# Shaping a minibinder against an Alteromonadaceae competence protein

The surface this binder covers lies near the C-terminal end of a competence protein from Alteromonadaceae. It consists of short helices and their connecting loops, with hydrophobic side chains set among polar and charged ones.

The target sequence: MKKLISGLLVLSALAIQTPAVHAQPADSENTQANEGRSQQQRIDLNSATVEQLVTLPGVGQSKAKAIIKYREEVGPFLEVAQLTQVKGIGEKMLNKIEGYVQVR

The starting binder, a helical design of 72 residues: SAEEEKEALIEAFEYAFRFAKDKEGRRRVIREYFRRQAKLVKKYPKERRRLLRAFNRTARRLMEEAKREEAQ

Predicted structure:
Amino acid sequence: MKKLISGLLVLSALAIQTPAVHAQPADSENTQANEGRSQQQRIDLNSATVEQLVTLPGVGQSKAKAIIKYREEVGPFLEVAQLTQVKGIGEKMLNKIEGYVQVR
Amino acid sequence: SAEEEKEALIEAFEYAFRFAKDKEGRRRVIREYFRRQAKLVKKYPKERRRLLRAFNRTARRLMEEAKREEAQ
Repeated sequence: MKKLISGLLVLSALAIQTPAVHAQPADSENTQANEGRSQQQRIDLNSATVEQLVTLPGVGQSKAKAIIKYREEVGPFLEVAQLTQVKGIGEKMLNKIEGYVQVR
Repeated sequence: SAEEEKEALIEAFEYAFRFAKDKEGRRRVIREYFRRQAKLVKKYPKERRRLLRAFNRTARRLMEEAKREEAQ
């Protein structure tokens, strides 16, 4: 019933919490997590599903199906600009969505 | 005829694409090429699939060729 355990706080060991002072764990993890997410969300036109394509601004189910039909009938996309050959997708829409898509 | 206009467009594209020296120039050539394809497809709607397939094959070949030149 002595307070031996409470006296064993070993605050000196907790003072070694200075490792957090190095700012090593906080800065690295926070920064890289944000950047990786943004760059890996581009949709590959040659493997995209309707569900992925409808997330694009201005692209609903009808246009998404048209994109897939185009690559099945014409052949794999070679450049993002080929989207203007898909019915309902013009240059204006291409400019809006080209940052969200890619061609592997 | 659709065949003659297709071949003329492809020939013009091959020339312009091969002389584009940077990514921006190549992108402009490709966009113009597809713009002209849209006109041709409107003129010959029954040929749409054939025309677009031929244009896609040509663009694929040229892009692969440019990729090899970049790798040396």

Every structure and outcome here is a computer prediction, with no experimental confirmation. Each mutant is compared with the template, meaning the best design so far. At first this is the starting binder, which has no reliably predicted position on the target.

## The binder's second and third helices

What happens with tryptophan in place of the binder's Phe34 and isoleucine in place of Arg53? The modelled interaction stays about the same. Neither the larger ring on the second helix nor the hydrophobic group on the third gives the binder a definite placement, and both are dropped.

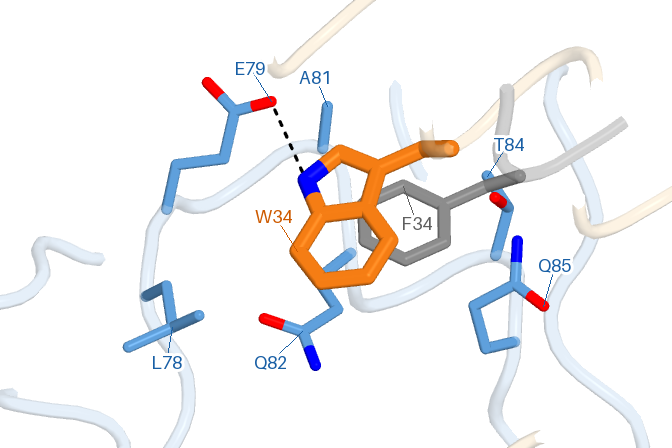
Phe34 to tryptophan near target Leu78, Glu79, Gln82 and Gln85, with the old side chain gray, the new one orange and the target's residues blue. The close-ups each come from a single predicted structure, whose polar contacts are dashed; the discussion ignores those that don't recur across predictions.

How does phenylalanine in place of Arg49 fare? It makes no real difference to the modelled interaction. The ring on the third helix rests against the target's Glu73 and Val74, but that is apparently too little to help, and the template keeps its arginine.

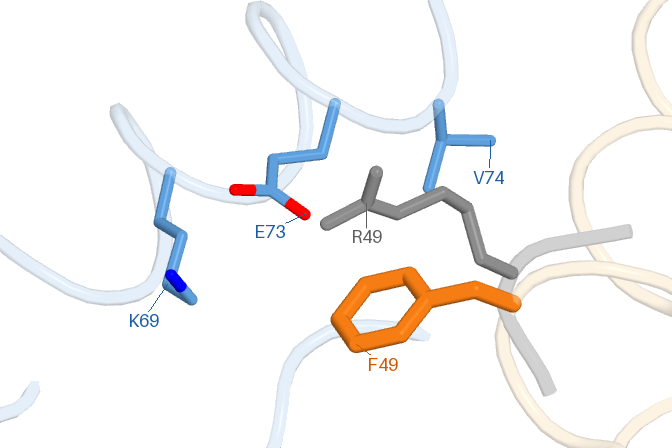
Arg49 to phenylalanine, with target Lys69, Glu73 and Val74.

What about tyrosine in place of Ala38? The modelled interaction is essentially unchanged. Despite its size, this second-helix tyrosine only grazes the target's Thr84 and Gln85, and it is not kept.

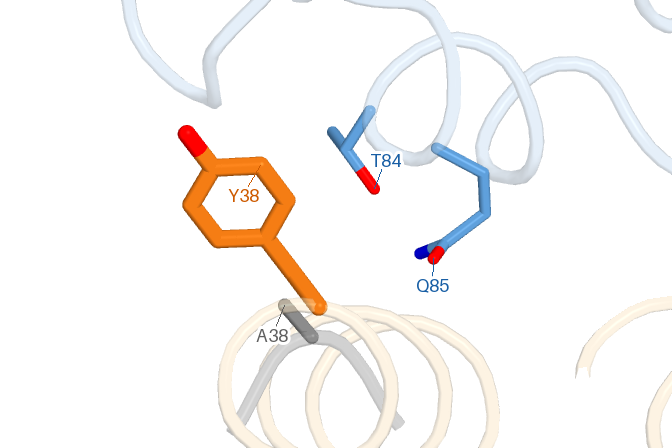
Ala38 to tyrosine, with target Thr84 and Gln85.

## Around the target's Pro76 loop and Gln85

What does glutamine in place of Asn56 do? The modelled interaction gets stronger, and this mutant becomes the template. Where the binder had no dependable placement, Gln56 on the third helix now lies against the target's Val74 and Leu78 and forms hydrogen bonds with Gln82 and the backbone of Pro76. One extra methylene probably lets the amide reach both partners.

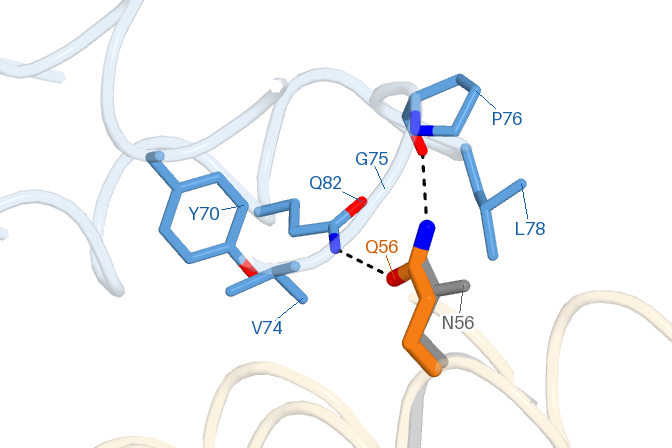
Asn56 to glutamine by target Val74, Pro76, Leu78 and Gln82, with the old binder overlaid on the new pose.

And glutamate in place of Gln56? The modelled interaction becomes much weaker, so glutamine stays. The binder loses its defined position, including the hydrogen bonds to target Pro76 and Gln82. Glutamate has the same reach, but its charged carboxylate cannot donate a hydrogen bond to a backbone carbonyl and is costly to bury, which may explain the loss.

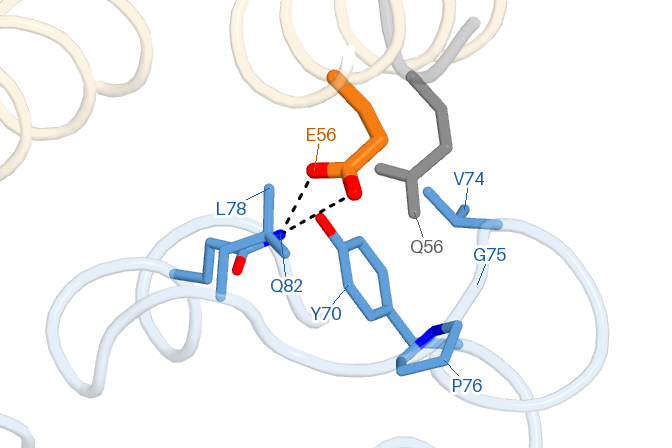
Gln56 to glutamate, with target Val74, Pro76, Leu78 and Gln82.

What comes of serine in place of Val41 together with leucine in place of Gln56? The modelled interaction weakens sharply, and the pair is discarded. Val41 only brushed the target's Gln85, whereas Gln56 made hydrogen bonds that leucine cannot, and the binder again has no clear placement. The missing amide is the likelier cause, though serine may contribute.

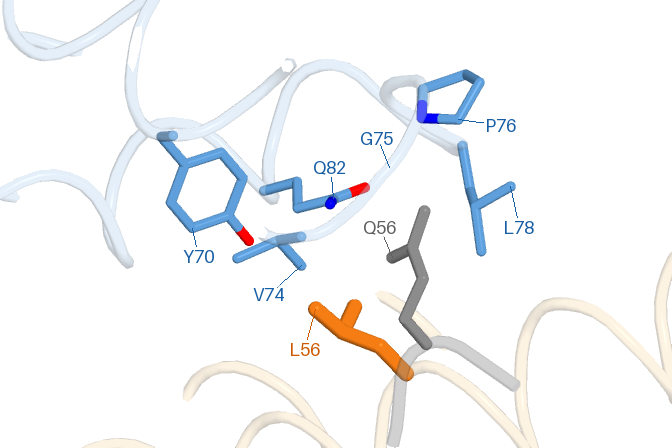
Gln56 to leucine, with target Val74, Pro76, Leu78 and Gln82.

What follows from valine in place of Ala2 and threonine in place of Gln37? A stronger modelled interaction results, and both enter the template. Position 2, on the first helix, stays clear of the target. On the second helix, Thr37 turns a glancing contact with the target's Gln85 into a hydrogen bond as the binder repositions. That bond may help, but neither mutation is tested alone.

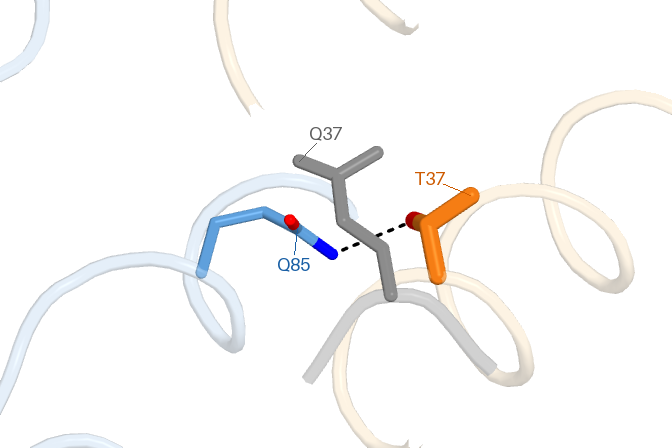
Gln37 to threonine, with target Gln85.

## The flanks of the patch

What if glutamine goes in place of both Glu11 and Arg53? The modelled interaction holds roughly level, so the template stands. Position 11 has no lasting contact either way, and Gln53 bonds to the backbone of target Glu73 as arginine did, suggesting that this bond needs no positive charge. The binder moves, and its Glu32 and Arg36 leave the target's Leu14 and Val10 at no evident cost.

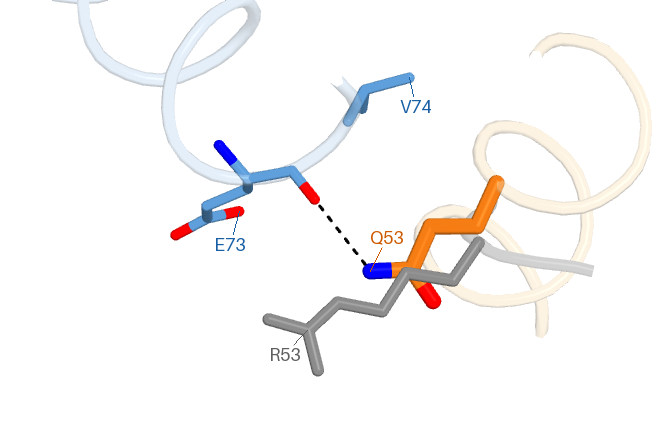
Arg53 to glutamine, with target Glu73 and Val74.

What is the effect of glycine in place of Ala59? It strengthens the modelled interaction and is carried forward. Both residues only skim the target's Leu78, but the binder resettles so that Phe34 meets Leu78 and Glu79, while contacts with target Val10 and Leu14 disappear. Glycine usually destabilizes a helix, yet removing a methyl group from the third helix may allow a closer fit here.

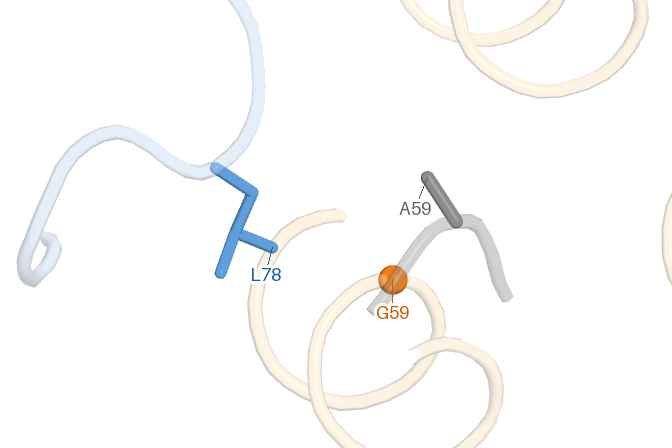
Ala59 to glycine, with target Leu78.

How does a mutant do with leucine in place of Phe13, lysine in place of Tyr15 and tyrosine in place of Phe34? Its modelled interaction is far weaker, and it is set aside. Position 13 remains off the interface, and position 15 loses the target's Ile5. Tyr34 gains a hydrogen bond to target Gln82 but gives up Leu78 and Glu79. The binder slides away from contacts with Thr84 and Lys87, and a new salt bridge from its Arg27 to Glu98 does not compensate. No single mutation can be blamed.

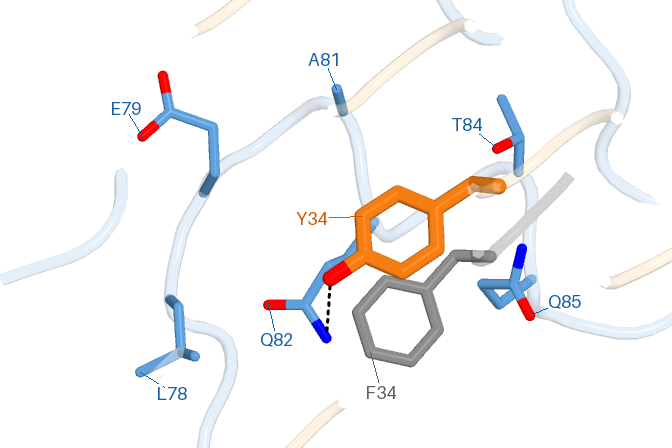
Phe34 to tyrosine, with target Leu78, Glu79, Gln82 and Gln85.

What about phenylalanine in place of Ala16? The modelled interaction gets much weaker, and alanine is retained. Its faint contact with the target's Leu8 goes, and the binder's Arg31 and Phe34 come away from Glu79. A bulky ring on the first helix may disturb how the binder's helices fit together.

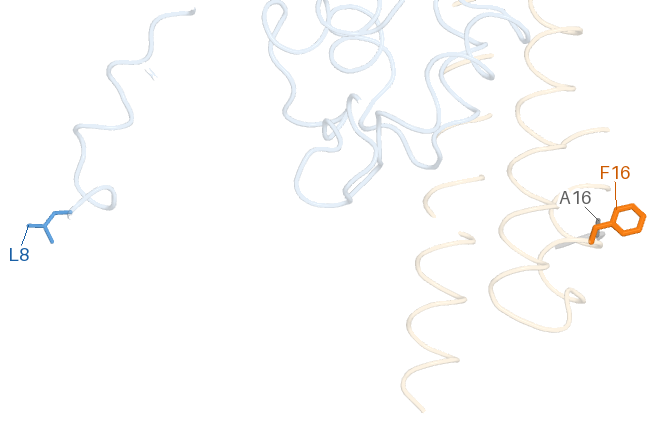
Ala16 to phenylalanine, with target Leu8.

What happens with isoleucine in place of Glu32 and lysine in place of Arg35? The modelled interaction weakens greatly, so neither is adopted. The local contacts do not explain this: position 32 still has no regular partner, and Lys35 preserves the salt bridge to target Glu91. The second helix does move, however, losing contacts with Glu79 and Thr84 and the bond from Thr37 to Gln85.

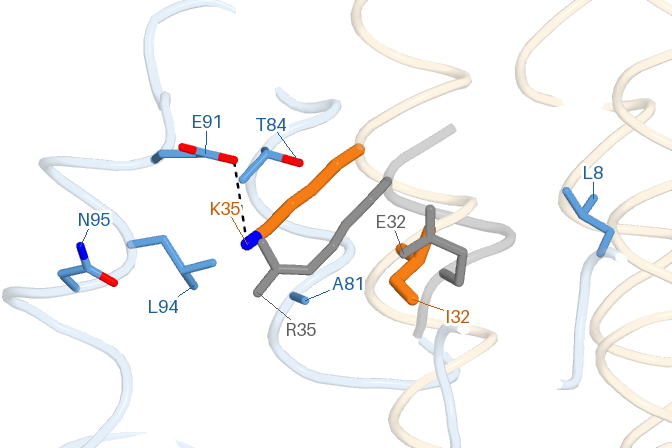
Arg35 to lysine and Glu32 to isoleucine, with target Leu8, Thr84, Glu91 and Leu94.

## The stretch from Val74 to Glu91

What does phenylalanine in place of Leu52 bring? It brings a far weaker modelled interaction, and the template keeps leucine. On the third helix, Leu52 nestles against the target's Tyr70, Val74 and Gln85, while the ring makes only slight contact with the last two. Phe34 also loses Leu78, Glu79 and its backbone bond to Gln85. The site seems to select for shape as well as hydrophobicity.

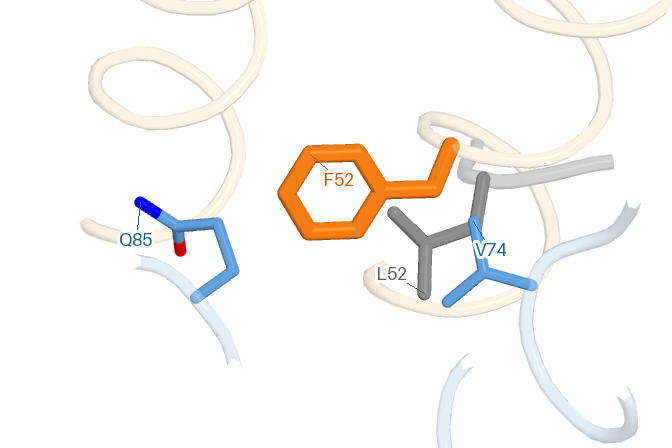
Leu52 to phenylalanine by target Val74 and Gln85, with the old binder overlaid on the new pose.

And leucine in place of Ala38 with asparagine in place of Leu52? The modelled interaction is much weaker, and both are dropped. Leu38 sits more loosely against target Thr84 and Gln85 than alanine did, and polar Asn52 retains only Val74. Contacts with Glu79 and Lys87 are lost elsewhere. Either mutation could spoil the fit.

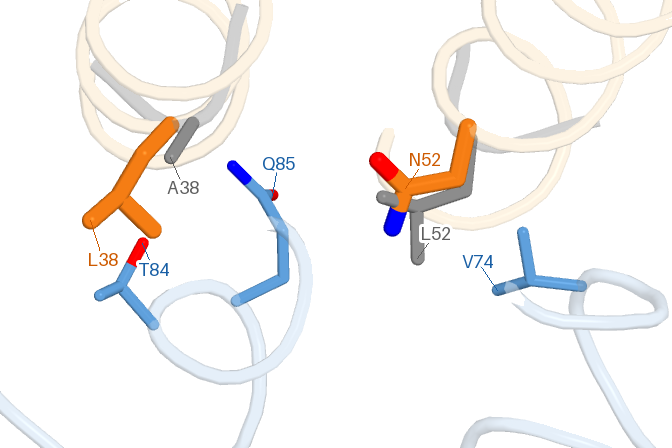
Leu52 to asparagine and Ala38 to leucine by target Val74, Thr84 and Gln85, with the old binder overlaid on the new pose.

How does serine in place of Phe34 fare? The modelled interaction gets weaker, leaving the template as it is. Serine touches target Ala81 and Gln82 and keeps the backbone bond to Gln85, but no longer reaches Leu78 or Glu79. Thr37 loses its hydrogen bond, although Arg27 gains a salt bridge to Glu79. A small polar group may offer too little hydrophobic surface here.

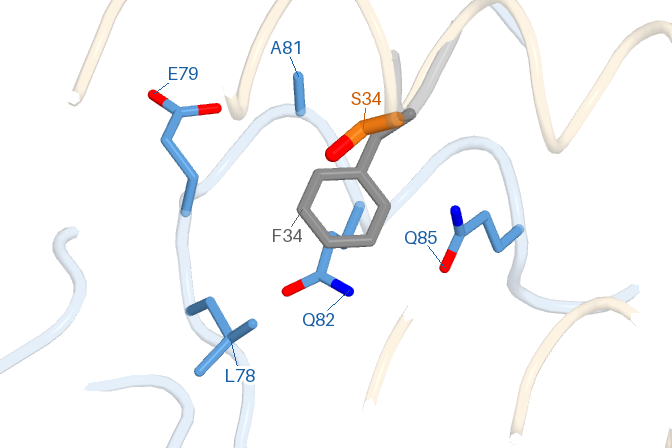
Phe34 to serine, with target Leu78, Glu79, Ala81, Gln82 and Gln85.

What comes of lysine in place of Ala12 and glycine in place of Arg35? The modelled interaction falls off steeply, and neither is kept. A light touch on target Leu4 and the salt bridge to Glu91 both vanish. Phe34 leaves Leu78 and Glu79, and new salt bridges from Arg27 to Glu79 and Glu98 do not make up for it. Glycine may also loosen the second helix, but the two mutations cannot be separated.

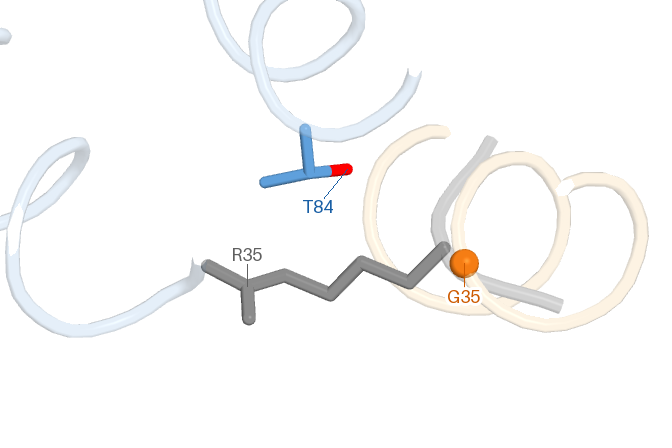
Arg35 to glycine by target Thr84, with the old binder overlaid on the new pose.

What about isoleucine in place of Leu52 and tryptophan in place of Gln56? The result is a much weaker modelled interaction, and the template is unchanged. Ile52 loses the target's Tyr70 and Val74 and hardly reaches Gln85. Trp56 still covers Val74 and Leu78 but makes neither of glutamine's hydrogen bonds, so both mutations are plausible causes.

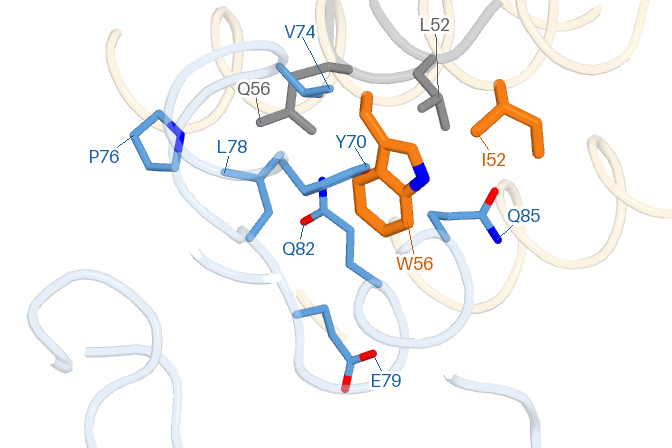
Gln56 to tryptophan and Leu52 to isoleucine, with target Tyr70, Val74, Pro76, Leu78, Gln82 and Gln85.

What happens with arginine in place of Glu11 and valine in place of Phe34? The modelled interaction grows stronger, and both join the template. Position 11 loses a marginal contact with target Met1, and Val34 lies against Gln82 and Gln85 without reaching Leu78 or Glu79. As the binder moves, Arg31, Thr37 and Ala38 also lose contacts. These changes do not account for the gain, and neither mutation can claim it alone.

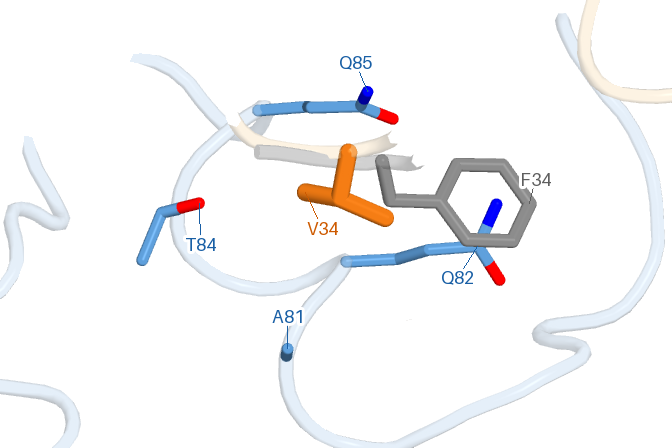
Phe34 to valine by target Ala81, Gln82, Thr84 and Gln85, with the old binder overlaid on the new pose.

What follows from phenylalanine in place of Ile30, aspartate in place of Glu47 and isoleucine in place of Arg49? The modelled interaction gets stronger, and all are kept. Ile30 on the second helix met only target Glu79, whereas the ring also covers Leu78 and Gln82. Ile49 gains contact with Glu73, while loop position 47 stays off the target. Arg31 regains Glu79 and Arg60 reaches Leu78. Wider coverage probably helps, though the credit is shared.

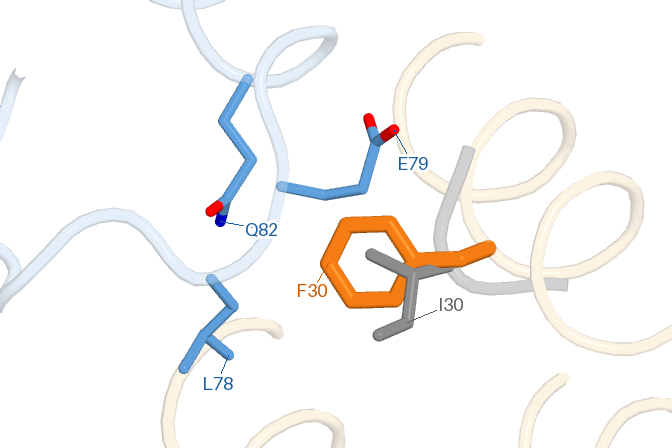
Ile30 to phenylalanine, with target Leu78, Glu79 and Gln82.

## The whole interface

That mutant is the best design overall, with a confidently predicted interface and a far stronger modelled interaction than the starting binder.

Its sequence: SVEEEKEALIRAFEYAFRFAKDKEGRRRVFREYVRRTAKLVKKYPKDRIRLLRAFQRTGRRLMEEAKREEAQ

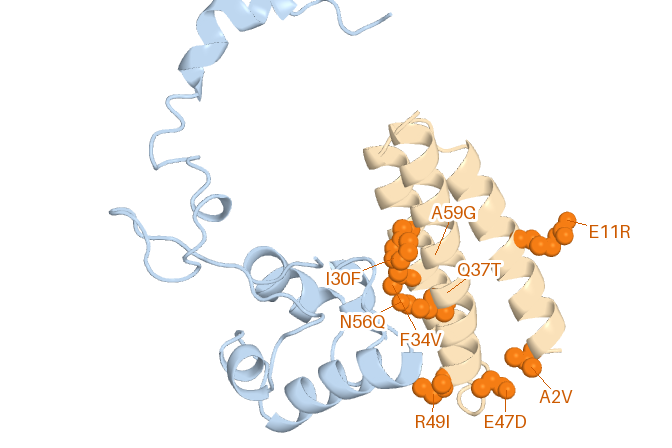
The final complex, with the target pale blue, the binder pale orange and side chains that differ from the start as orange spheres.

The predictions favor a binder that lays its second and third helices across the target's Val74, Leu78, Gln82 and Gln85. The best evidence concerns binder position 56, where glutamine bonds to Gln82 and the Pro76 backbone, and position 52, where leucine fits against Val74 and Gln85. Glycine is preferred to alanine at 59. Phe30, Arg60 and Met63 cover target Leu78, compact Val34 meets Gln82 and Gln85, and Ile49 rests on Glu73, though none of these is tested alone.

Around the rim, the modelled complex pairs the binder's Arg27 and Arg31 with the acidic Glu79, and Arg31 also with Glu98. Arg53 and Arg48 bond to the backbones of target Glu73 and Gln85, although Arg48 sits close to the like-charged Lys87.

The predictions argue against glutamate or asparagine at 56, phenylalanine at 52 or 16, and serine at 34. Other replacements at 52 and 56, and those at 35, also fare poorly, though only in combinations. Above all, they disfavor trading the fit over the central patch for an extra salt bridge at its edge.